The target is a bacterial DUF1653 domain-containing protein. Its binding site combines strand residues with loops, one of them rich in acidic side chains.

Target sequence: MGEKKLGKYIHYKGNLYEIIAFGKHSENLEDMVIYKALYESEEFGKDMIWIRPEKNFFEMVEINGIKKARFTFLE

Starting antibody Fv: VH: EVQLQQSGAELVRPGALVKLSCKASGFTSTKQTTHWVKQRPEQGLEWIGRIFSGSGKLIYDPKFQGKASITADTSSNTAYLQLSSLTSEDTAVYYCARKSDTGLNYVMQYWGQGTSVTVSS VL: DIQMTQSPASLSVSVGETVTITCRASENIGVYLAWYQQKQGKSPQLLVYAYRYLLDGVPSRFSGSGSGTQYSLKINSLQSEDFGNYYCQHIHYDSGHTFGGGTKLEIK

Backbone model:
């Protein structure tokens, strides 16, 4: 398992993100990743802050029969 | 199939104005980003600017402010590049380009065939 | 603003050879680099994004590498369809878009 760390990541679809914090969901205590889009889109604007469960962020996904990391660390 | 279809070649005189079009087809997204790029004969590529089709939000390279005007018409899936006060420096091929429907929001993945503009005295 | 210096300007090589094209940025651009191919009379085509990732459908003989200010596009075992022009591009949603001067890859 790769290290869970702050920094830049690439989503398997190619968009760039930066993990800016790790946290806890205040009601269910699920570990969460707080990350920022490193692009501008019409729908969400610039630098949108996203949150997802840590397990989900770091899991493998299957795309057309090929396993890929959902997010891959860059720097 | 995704396609960007650009308007035909233009032969114009100095001081004139020209408006180029770029019609998109085969895209599944209702929100589209169109870039414009200039390529002078036997020279490299220069980014002009981009438009968000829905909001009309624009960015230009400073070198093209006052020269270029980018617009979009979502009902026809067409973006436009208007060039004003034409000089010989504006003789070039002009490309439109767009991002992917499915995830690459910061790159220019799909390109039109180019429109040749010739400014002759 | 950021300048991209691409070298060599042209290169004459044979099918089967390995080619490396370089691009130097005037400042650290991190992951924000793309590579394009433009064949004679055609539009540019994206090959590499985020300095090292190949667009789907690009042959694996292409590879991107680099960091900071120095980036390379490598073509292993050159094929006849690989001849044309290659451009690097600094592409960043906030700080702008700059192309390198290009490299013409010709058959020897």
């Amino acid at each position: 398992m790769g290290e869970k760390k702050l920094g830049k990541y690439i989503h398997y679809k190619g968009n760039l993100y930066e993990i800016i914090a790790f946290g806890k969901h205040s009601e269910n205590l699920e570990d969460m990743v707080i990350y920022k889009a490193l692009y501008e889109s019409e729908e969400f604007g610039k630098d949108m802050i996203w949150i997802r469960p840590e397990k989900n962020f770091f899991e493998m996904v299957e795309i057309n029969g090929i396993k890929k990391a959902r997010f891959t660390f860059l720097e | 199939e995704v396609q960007l279809q650009q308007s035909g070649a233009e032969l114009v005189r100095p001081g004139a104005l020209v408006k180029l079009s770029c019609k998109a087809s085969g895209f599944t997204s209702t929100k589209q980003t169109t870039h414009w790029v200039k390529q002078r004969p036997e020279q490299g590529l220069e980014w002009i600017g981009r438009i968000f089709s829905g909001s009309g939000k624009l960015i230009y390279d400073p070198k093209f402010q006052g020269k270029a005007s980018i617009t979009a018409d979502t009902s026809s899936n067409t973006a436009y590049l208007q060039l004003s006060s034409l000089t010989s420096e504006d003789t070039a091929v002009y490309y439109c380009a767009r991002k992917s429907d499915t995830g690459l929001n910061y790159v220019m993945q799909y390109w039109g065939q180019g429109t040749s503009v010739t400014v002759s005295s | 603003d950021i300048q991209m210096t691409q070298s060599p300007a042209s290169l004459s090589v044979s099918v089967g050879e390995t080619v490396t094209i370089t691009c130097r940025a005037s400042e650290n651009i991190g992951v924000y680099l793309a590579w394009y191919q433009q064949k004679q009379g055609k539009s540019p085509q994206l090959l590499v994004y985020a300095y090292r990732y190949l667009l789907d459908g690009v042959p694996s003989r292409f590879s991107g590498s680099g960091s900071g200010t120095q980036y390379s596009l490598k073509i292993n075992s050159l094929q006849s369809e690989d001849f044309g022009n290659y451009y690097c591009q600094h592409i960043h949603y906030d700080s702008g878009h700059t192309f390198g001067g290009g490299t013409k890859l010709e058959i020897k």

H: and L: mark the binder's heavy and light chains, each numbered sequentially rather than by an antibody scheme. Residues without a prefix belong to the target. The site's strands contribute K8, I10, G14 to L16, A37 and T72 to E75, and its loops contribute K13, L38 to E42, K46 and D47.

All structures and outcomes here are computed predictions, with no measured affinity behind them. Each design is built on and compared with the template, the best design so far.

Problem: Suppose H:L104S + L:Y93S were present. Would the Fv be predicted to bind more poorly?

Solution: Yes, more poorly. In the template, H:L104 lies against G14, while L:Y93 touches L38, Y39, E40 and K46 and hydrogen-bonds to D47. The serine variant cannot be placed reliably on the target. Lost side-chain bulk is a plausible cause, though the mutations cannot be judged separately.

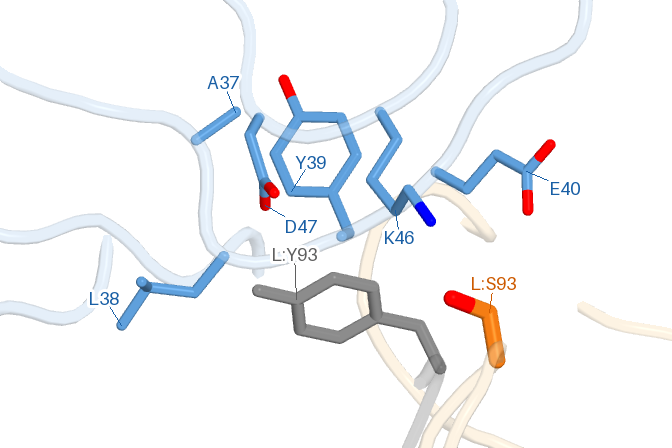
L:Y93S near the target's L38, Y39, E40, K46 and D47, with the old side chain gray, the new one orange and target residues blue. These views use one predicted model apiece and draw its polar contacts as dashes; some don't hold up in repeat predictions, and the text doesn't count them.

Problem: If you tried L:G30S, what predicted outcome would you anticipate?

Solution: A large improvement. Glycine at this CDR-L1 position only grazes E75, whereas serine hydrogen-bonds to K8 and E75. A hydroxyl can both accept and donate, which probably suits it to a lysine and a glutamate together. Although L:Y49 loses contact with I10, this design becomes the template.

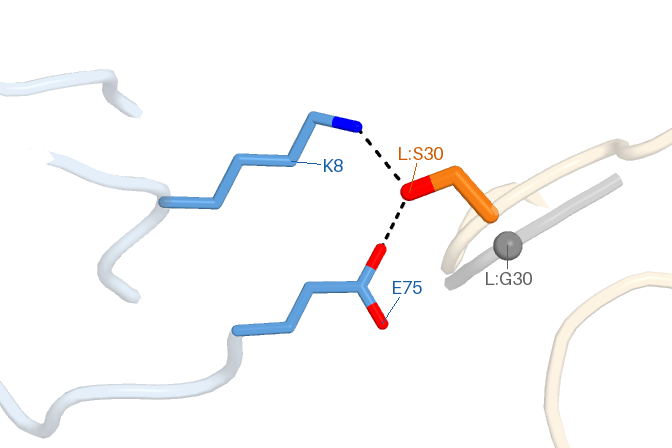
L:G30S beside the target's K8 and E75.

Problem: Does H:L104R + L:V31Y strengthen the modelled hold on the target?

Solution: No, predicted binding gets much weaker. H:L104 rests on G14, and L:V31 fits against L16, L74 and E75. With arginine and tyrosine in their places, no dependable binding arrangement emerges. Either larger side chain might crowd its patch, but there are no contacts to confirm this.

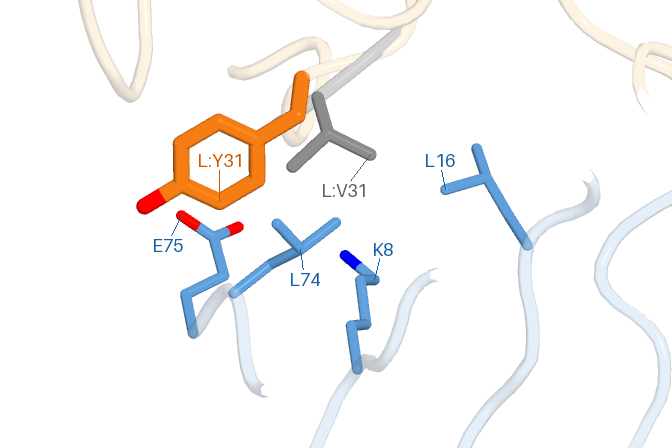
L:V31Y laid onto the earlier pose, with the target's K8, L16, L74 and E75.

Problem: Rate H:Y106L + L:Y53K as positive, negative or null for predicted affinity.

Solution: Strongly negative, most likely. Leucine at H:106 in CDR-H3 keeps contact with L16 and Y39 but gives up N15 and G14, including the hydrogen bond to the G14 backbone. Lysine at L:53 in CDR-L2 retains I10 and loses L74. These losses together appear to outweigh a new bond from L:R52 to the F73 backbone.

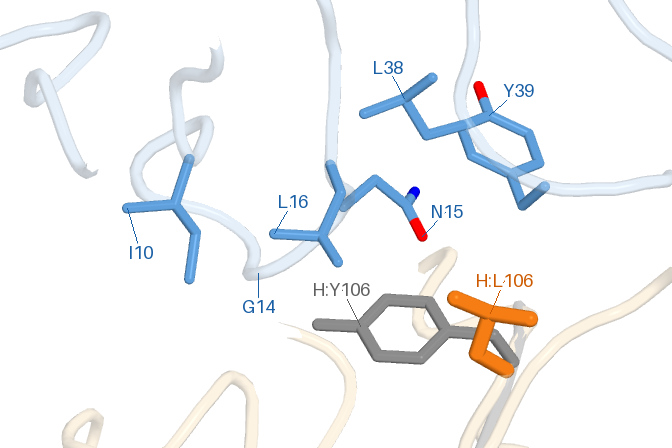
H:Y106L with the target's G14, N15, L16 and Y39.

Problem: Which better describes the L:S30D variant: a stronger predicted binder than the template, or a weaker one?

Solution: A weaker one. Aspartate forms a salt bridge with K8 but loses serine's hydrogen bond to E75. Next door, L:V31 comes away from L16 and E75, although L:Y49 regains I10. A carboxylate probably suits the lysine at the cost of repelling the glutamate.

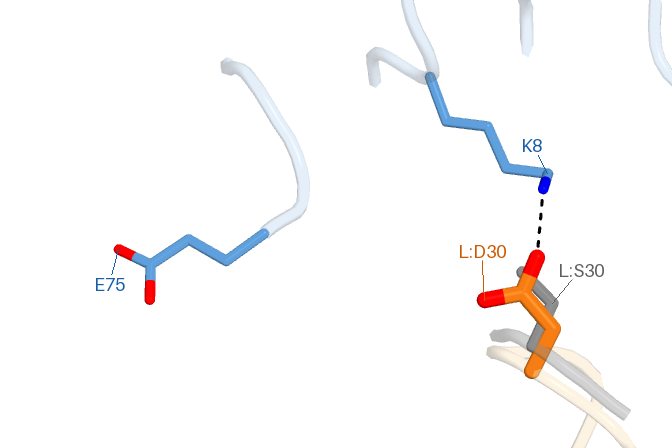
L:S30D beside the target's K8 and E75.

Problem: Is H:S55H + L:Y49S a predicted upgrade?

Solution: No, a downgrade. The backbone hydrogen bond between H:S55 and E42 disappears, and histidine only brushes E40 and E42. Serine at framework position L:49 loses tyrosine's contact with G14. H:R50 and H:K57 also lose their salt bridges to E40, and H:G54 its bond to E42. New contacts from L:V31 to K8 and L:Y51 to L74 apparently cannot offset this loosening of CDR-H2.

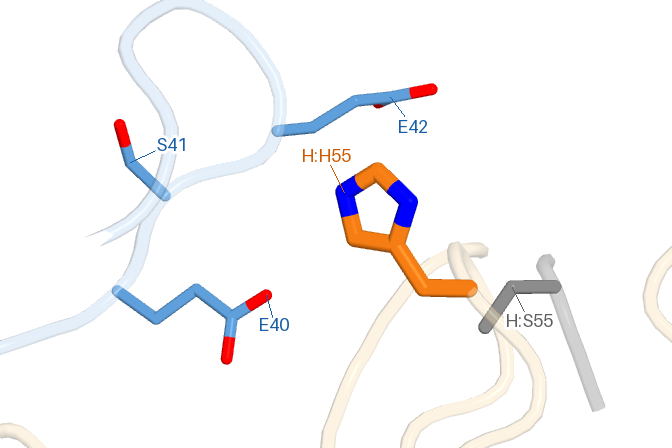
H:S55H near the target's E40, S41 and E42, with the old binder laid onto the new pose.

Problem: Suppose H:K57Y were present. Would predicted binding suffer?

Solution: Yes, it would. The CDR-H2 lysine forms a salt bridge with E40, while tyrosine finds no lasting partner. H:G54 and H:S55 lose their backbone bonds to E42, though H:S29 gains a hydrogen bond there, and L:D94 ends up near the like-charged D47. The lysine's charge seems to help seat the whole loop.

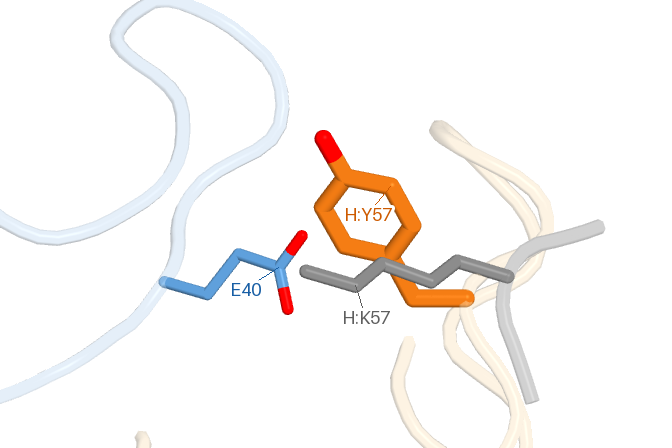
H:K57Y near the target's E40, with the old binder laid onto the new pose.

Problem: What would you expect L:Y93T to do to binding?

Solution: A decline is predicted. The CDR-L3 tyrosine spans L38, Y39, E40, K46 and D47, hydrogen-bonding to the last, while threonine touches only Y39. It still has a hydroxyl, but presumably lacks the reach to deliver it to D47. Added contacts from L:Y32 to L38 and L:S30 to K8 do not compensate.

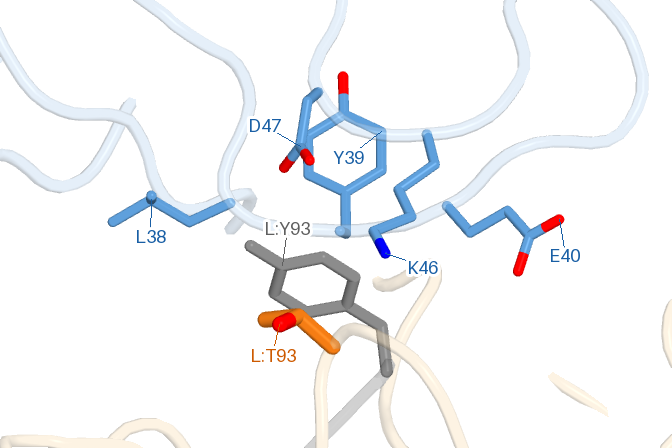
L:Y93T with the target's L38, Y39, E40, K46 and D47.

Problem: Does H:F52M tighten the binder's predicted grip?

Solution: Yes, it does, and this design becomes the template. Methionine in CDR-H2 covers E40, S41 and E42 just as phenylalanine does. Elsewhere, H:G103 gains a backbone-to-backbone hydrogen bond with N15, while H:Y106 loses Y39 and L:Y93 loses E40. A flexible side chain may let the loops settle better, but the contacts do not clearly explain the gain.

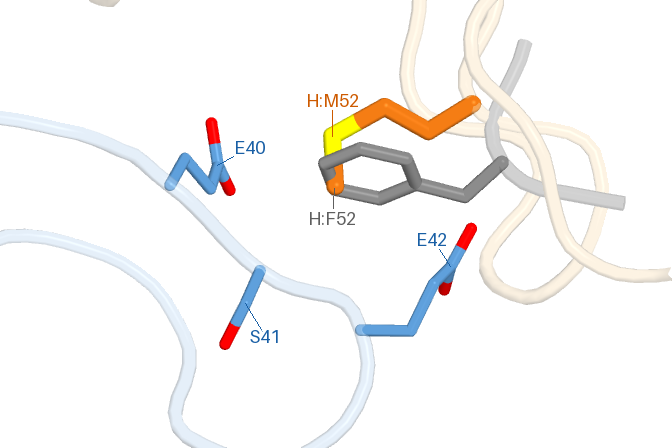
H:F52M against the target's E40, S41 and E42.

Problem: Is H:S53D + H:Y106N positive, negative or null for computed affinity?

Solution: Null, most likely, so the template stays. H:53 only skims E42 as either residue. Asparagine at H:106 trades tyrosine's contacts with G14, N15 and L16 for a hydrogen bond to the L38 backbone. H:S55 gains a bond to E42, L:Y49 reaches I10, and H:G103 loses a bond to N15. Gains and losses seem to cancel.

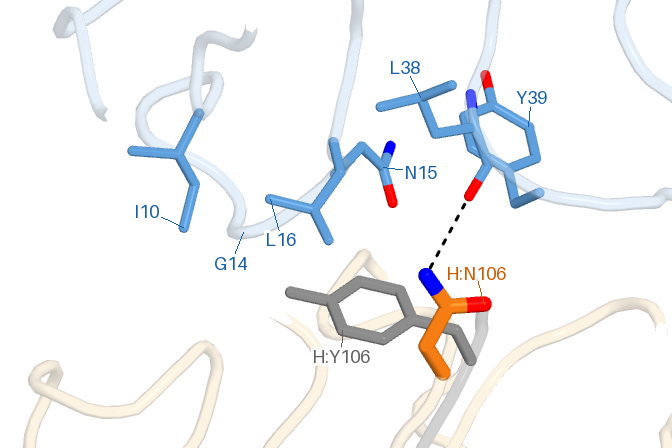
H:Y106N with the target's G14, N15, L16 and L38.

Problem: Is the L:Y93N variant predicted to bind more strongly than the template, or more weakly?

Solution: More weakly. Asparagine makes only glancing contact with Y39 and E40, giving up tyrosine's packing across the loop and its hydrogen bond to D47. As with threonine, L:Y32 picks up L38, yet a short polar side chain seems unable to replace the long aromatic one.

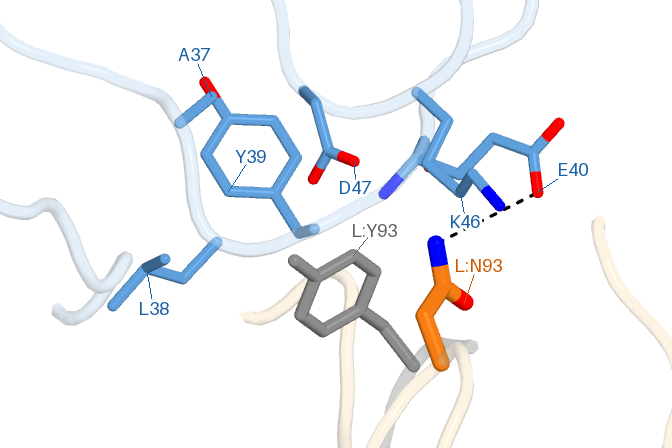
L:Y93N with the target's L38, Y39, E40, K46 and D47.

Problem: Would you expect H:G103E + H:Y106G to be an upgrade?

Solution: No, a large predicted downgrade. Glutamate at H:103 leans on Y39 but loses glycine's backbone bonding to N15. Glycine at H:106 keeps none of tyrosine's contacts. Between them, H:N105 loses Y39 and its backbone bond to N15, while gaining L16. The pair seems to pull CDR-H3 out of register, and neither mutation can be singled out.

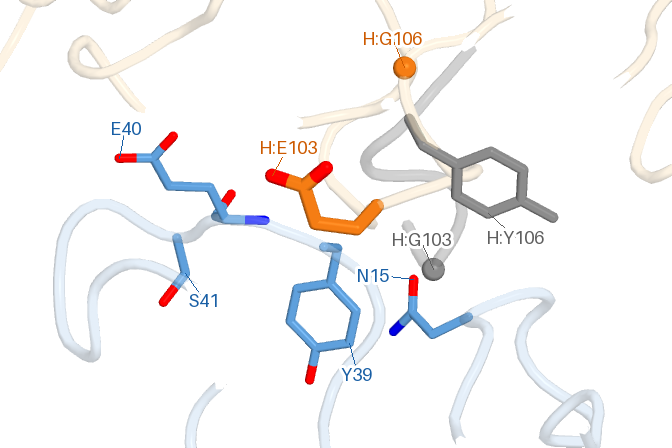
H:G103E + H:Y106G near the target's N15, Y39, E40 and S41, with the old binder laid onto the new pose.

Problem: Suppose H:R50G were present. Would the modelled Fv become a poorer binder?

Solution: Yes, a poorer one. The CDR-H2 arginine forms a salt bridge with E40, which glycine cannot replace, and H:G103 loses its backbone-to-backbone bond with N15. Together with H:K57Y, this suggests that E40 favors positive partners at both positions.

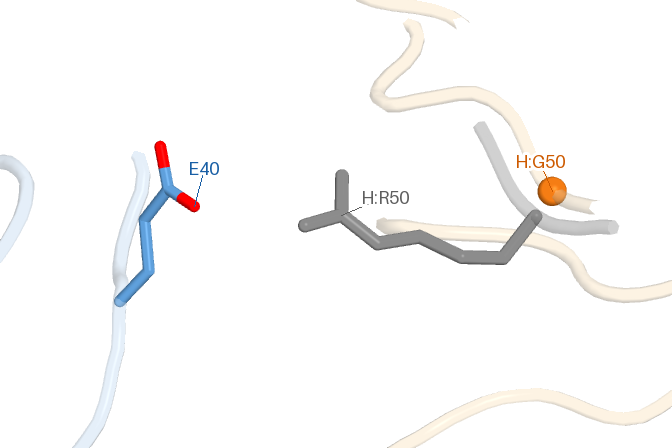
H:R50G near the target's E40.

Problem: If you tried H:T102E + H:N105K, what would you anticipate for binding?

Solution: A predicted improvement, making this the template. H:T102 only grazes K13, and glutamate there has no stable contact. Lysine at H:105 keeps asparagine's backbone bond to N15 and its packing against N15 and Y39. H:K99 gains a hydrogen bond to the E40 backbone, while H:G103 loses its backbone-to-backbone bond with N15. The benefit may be indirect, through the shape of CDR-H3, and cannot be assigned to either mutation.

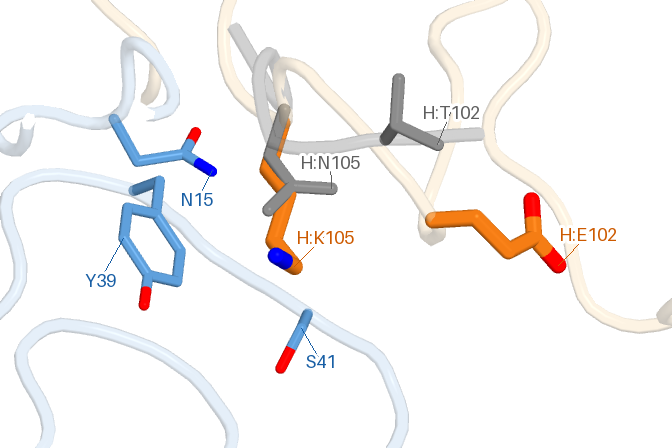
H:T102E + H:N105K near the target's N15, Y39 and S41.

Problem: Does H:K99D + L:H97N strengthen computed binding?

Solution: No, it weakens it. Aspartate at H:99 in CDR-H3 loses lysine's hydrogen bond to the E40 backbone and brings negative charge toward an acidic loop. L:97 has no persistent target contact before or after. The heavy-chain mutation is the likelier cause, though the light-chain one could act indirectly.

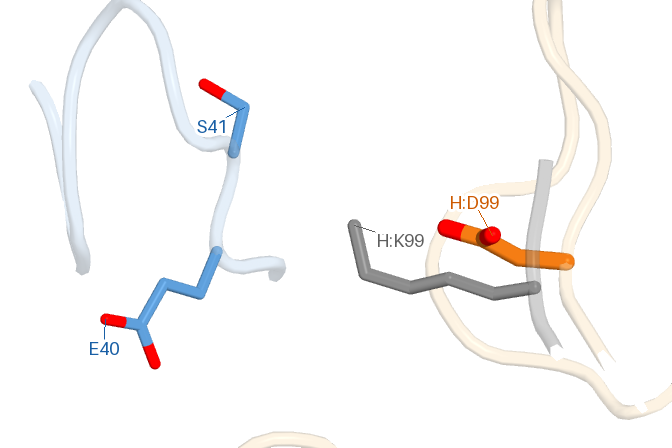
H:K99D near the target's E40 and S41.

Problem: Rate L:Y32F as positive, negative or null for modelled affinity.

Solution: Null, most likely, and the template is kept. Phenylalanine in CDR-L1 preserves tyrosine's packing against K8 and L16 and also touches L38. The ring appears to do the work, with little need for the hydroxyl.

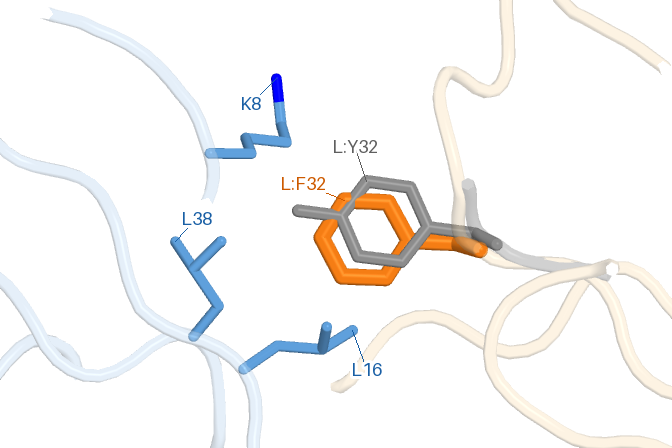
L:Y32F with the target's K8, L16 and L38.

Problem: Which better describes the L:Y53V variant: a stronger predicted binder or a weaker one?

Solution: A weaker one. Tyrosine spans I10 and L74, while valine, like the earlier lysine, reaches only I10. L:R52 again bonds to the F73 backbone, and H:K99 loses its bond to E40. A broad ring probably covers this hydrophobic patch better.

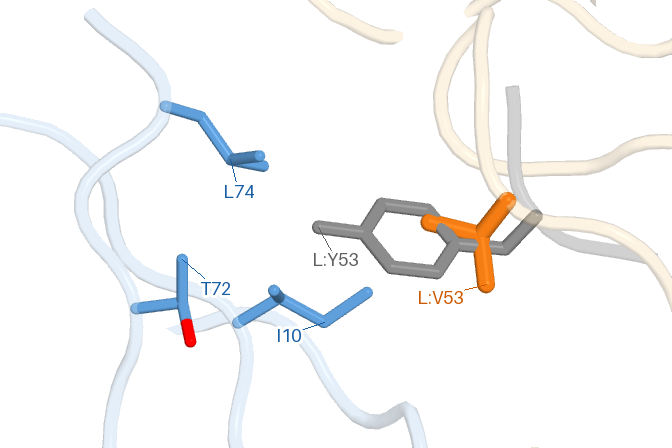
L:Y53V with the target's I10, T72 and L74.

The best design overall carries L:G30S + H:F52M + H:T102E + H:N105K. It is predicted to bind far better than the starting Fv, with a confidently modelled interface.

Final sequence: VH: EVQLQQSGAELVRPGALVKLSCKASGFTSTKQTTHWVKQRPEQGLEWIGRIMSGSGKLIYDPKFQGKASITADTSSNTAYLQLSSLTSEDTAVYYCARKSDEGLKYVMQYWGQGTSVTVSS VL: DIQMTQSPASLSVSVGETVTITCRASENISVYLAWYQQKQGKSPQLLVYAYRYLLDGVPSRFSGSGSGTQYSLKINSLQSEDFGNYYCQHIHYDSGHTFGGGTKLEIK

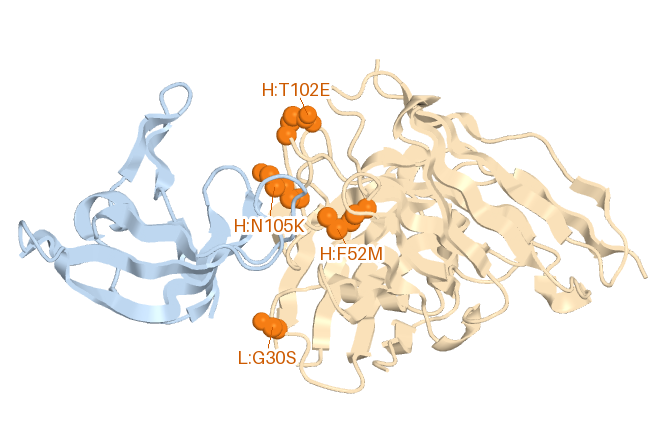
The final complex, with the target pale blue, the binder pale orange and side chains that differ from the start as orange spheres.

Against this target, the predictions favor positive side chains around E40: arginine at H:50, lysine at H:57 and probably lysine at H:99. They prefer methionine to phenylalanine at H:52, with H:G54 and H:S55 bonding to E42. CDR-H3 lies along G14, N15 and L16, where H:G103 and H:K105 make backbone bonds. Tyrosine at H:106 fits there, although asparagine is tolerated alongside H:S53D.

In the light chain, they favor a small, neutral hydroxyl at L:30 for K8 and E75, and tyrosine at L:93 to reach across L38, Y39, K46 and D47. Tyrosine is also preferred at L:53 over I10 and L74, while either tyrosine or phenylalanine serves at L:32. They disfavor shortening L:93 or L:53, placing an acid at L:30, removing positive charge near E40, and enlarging H:104 and L:31 together.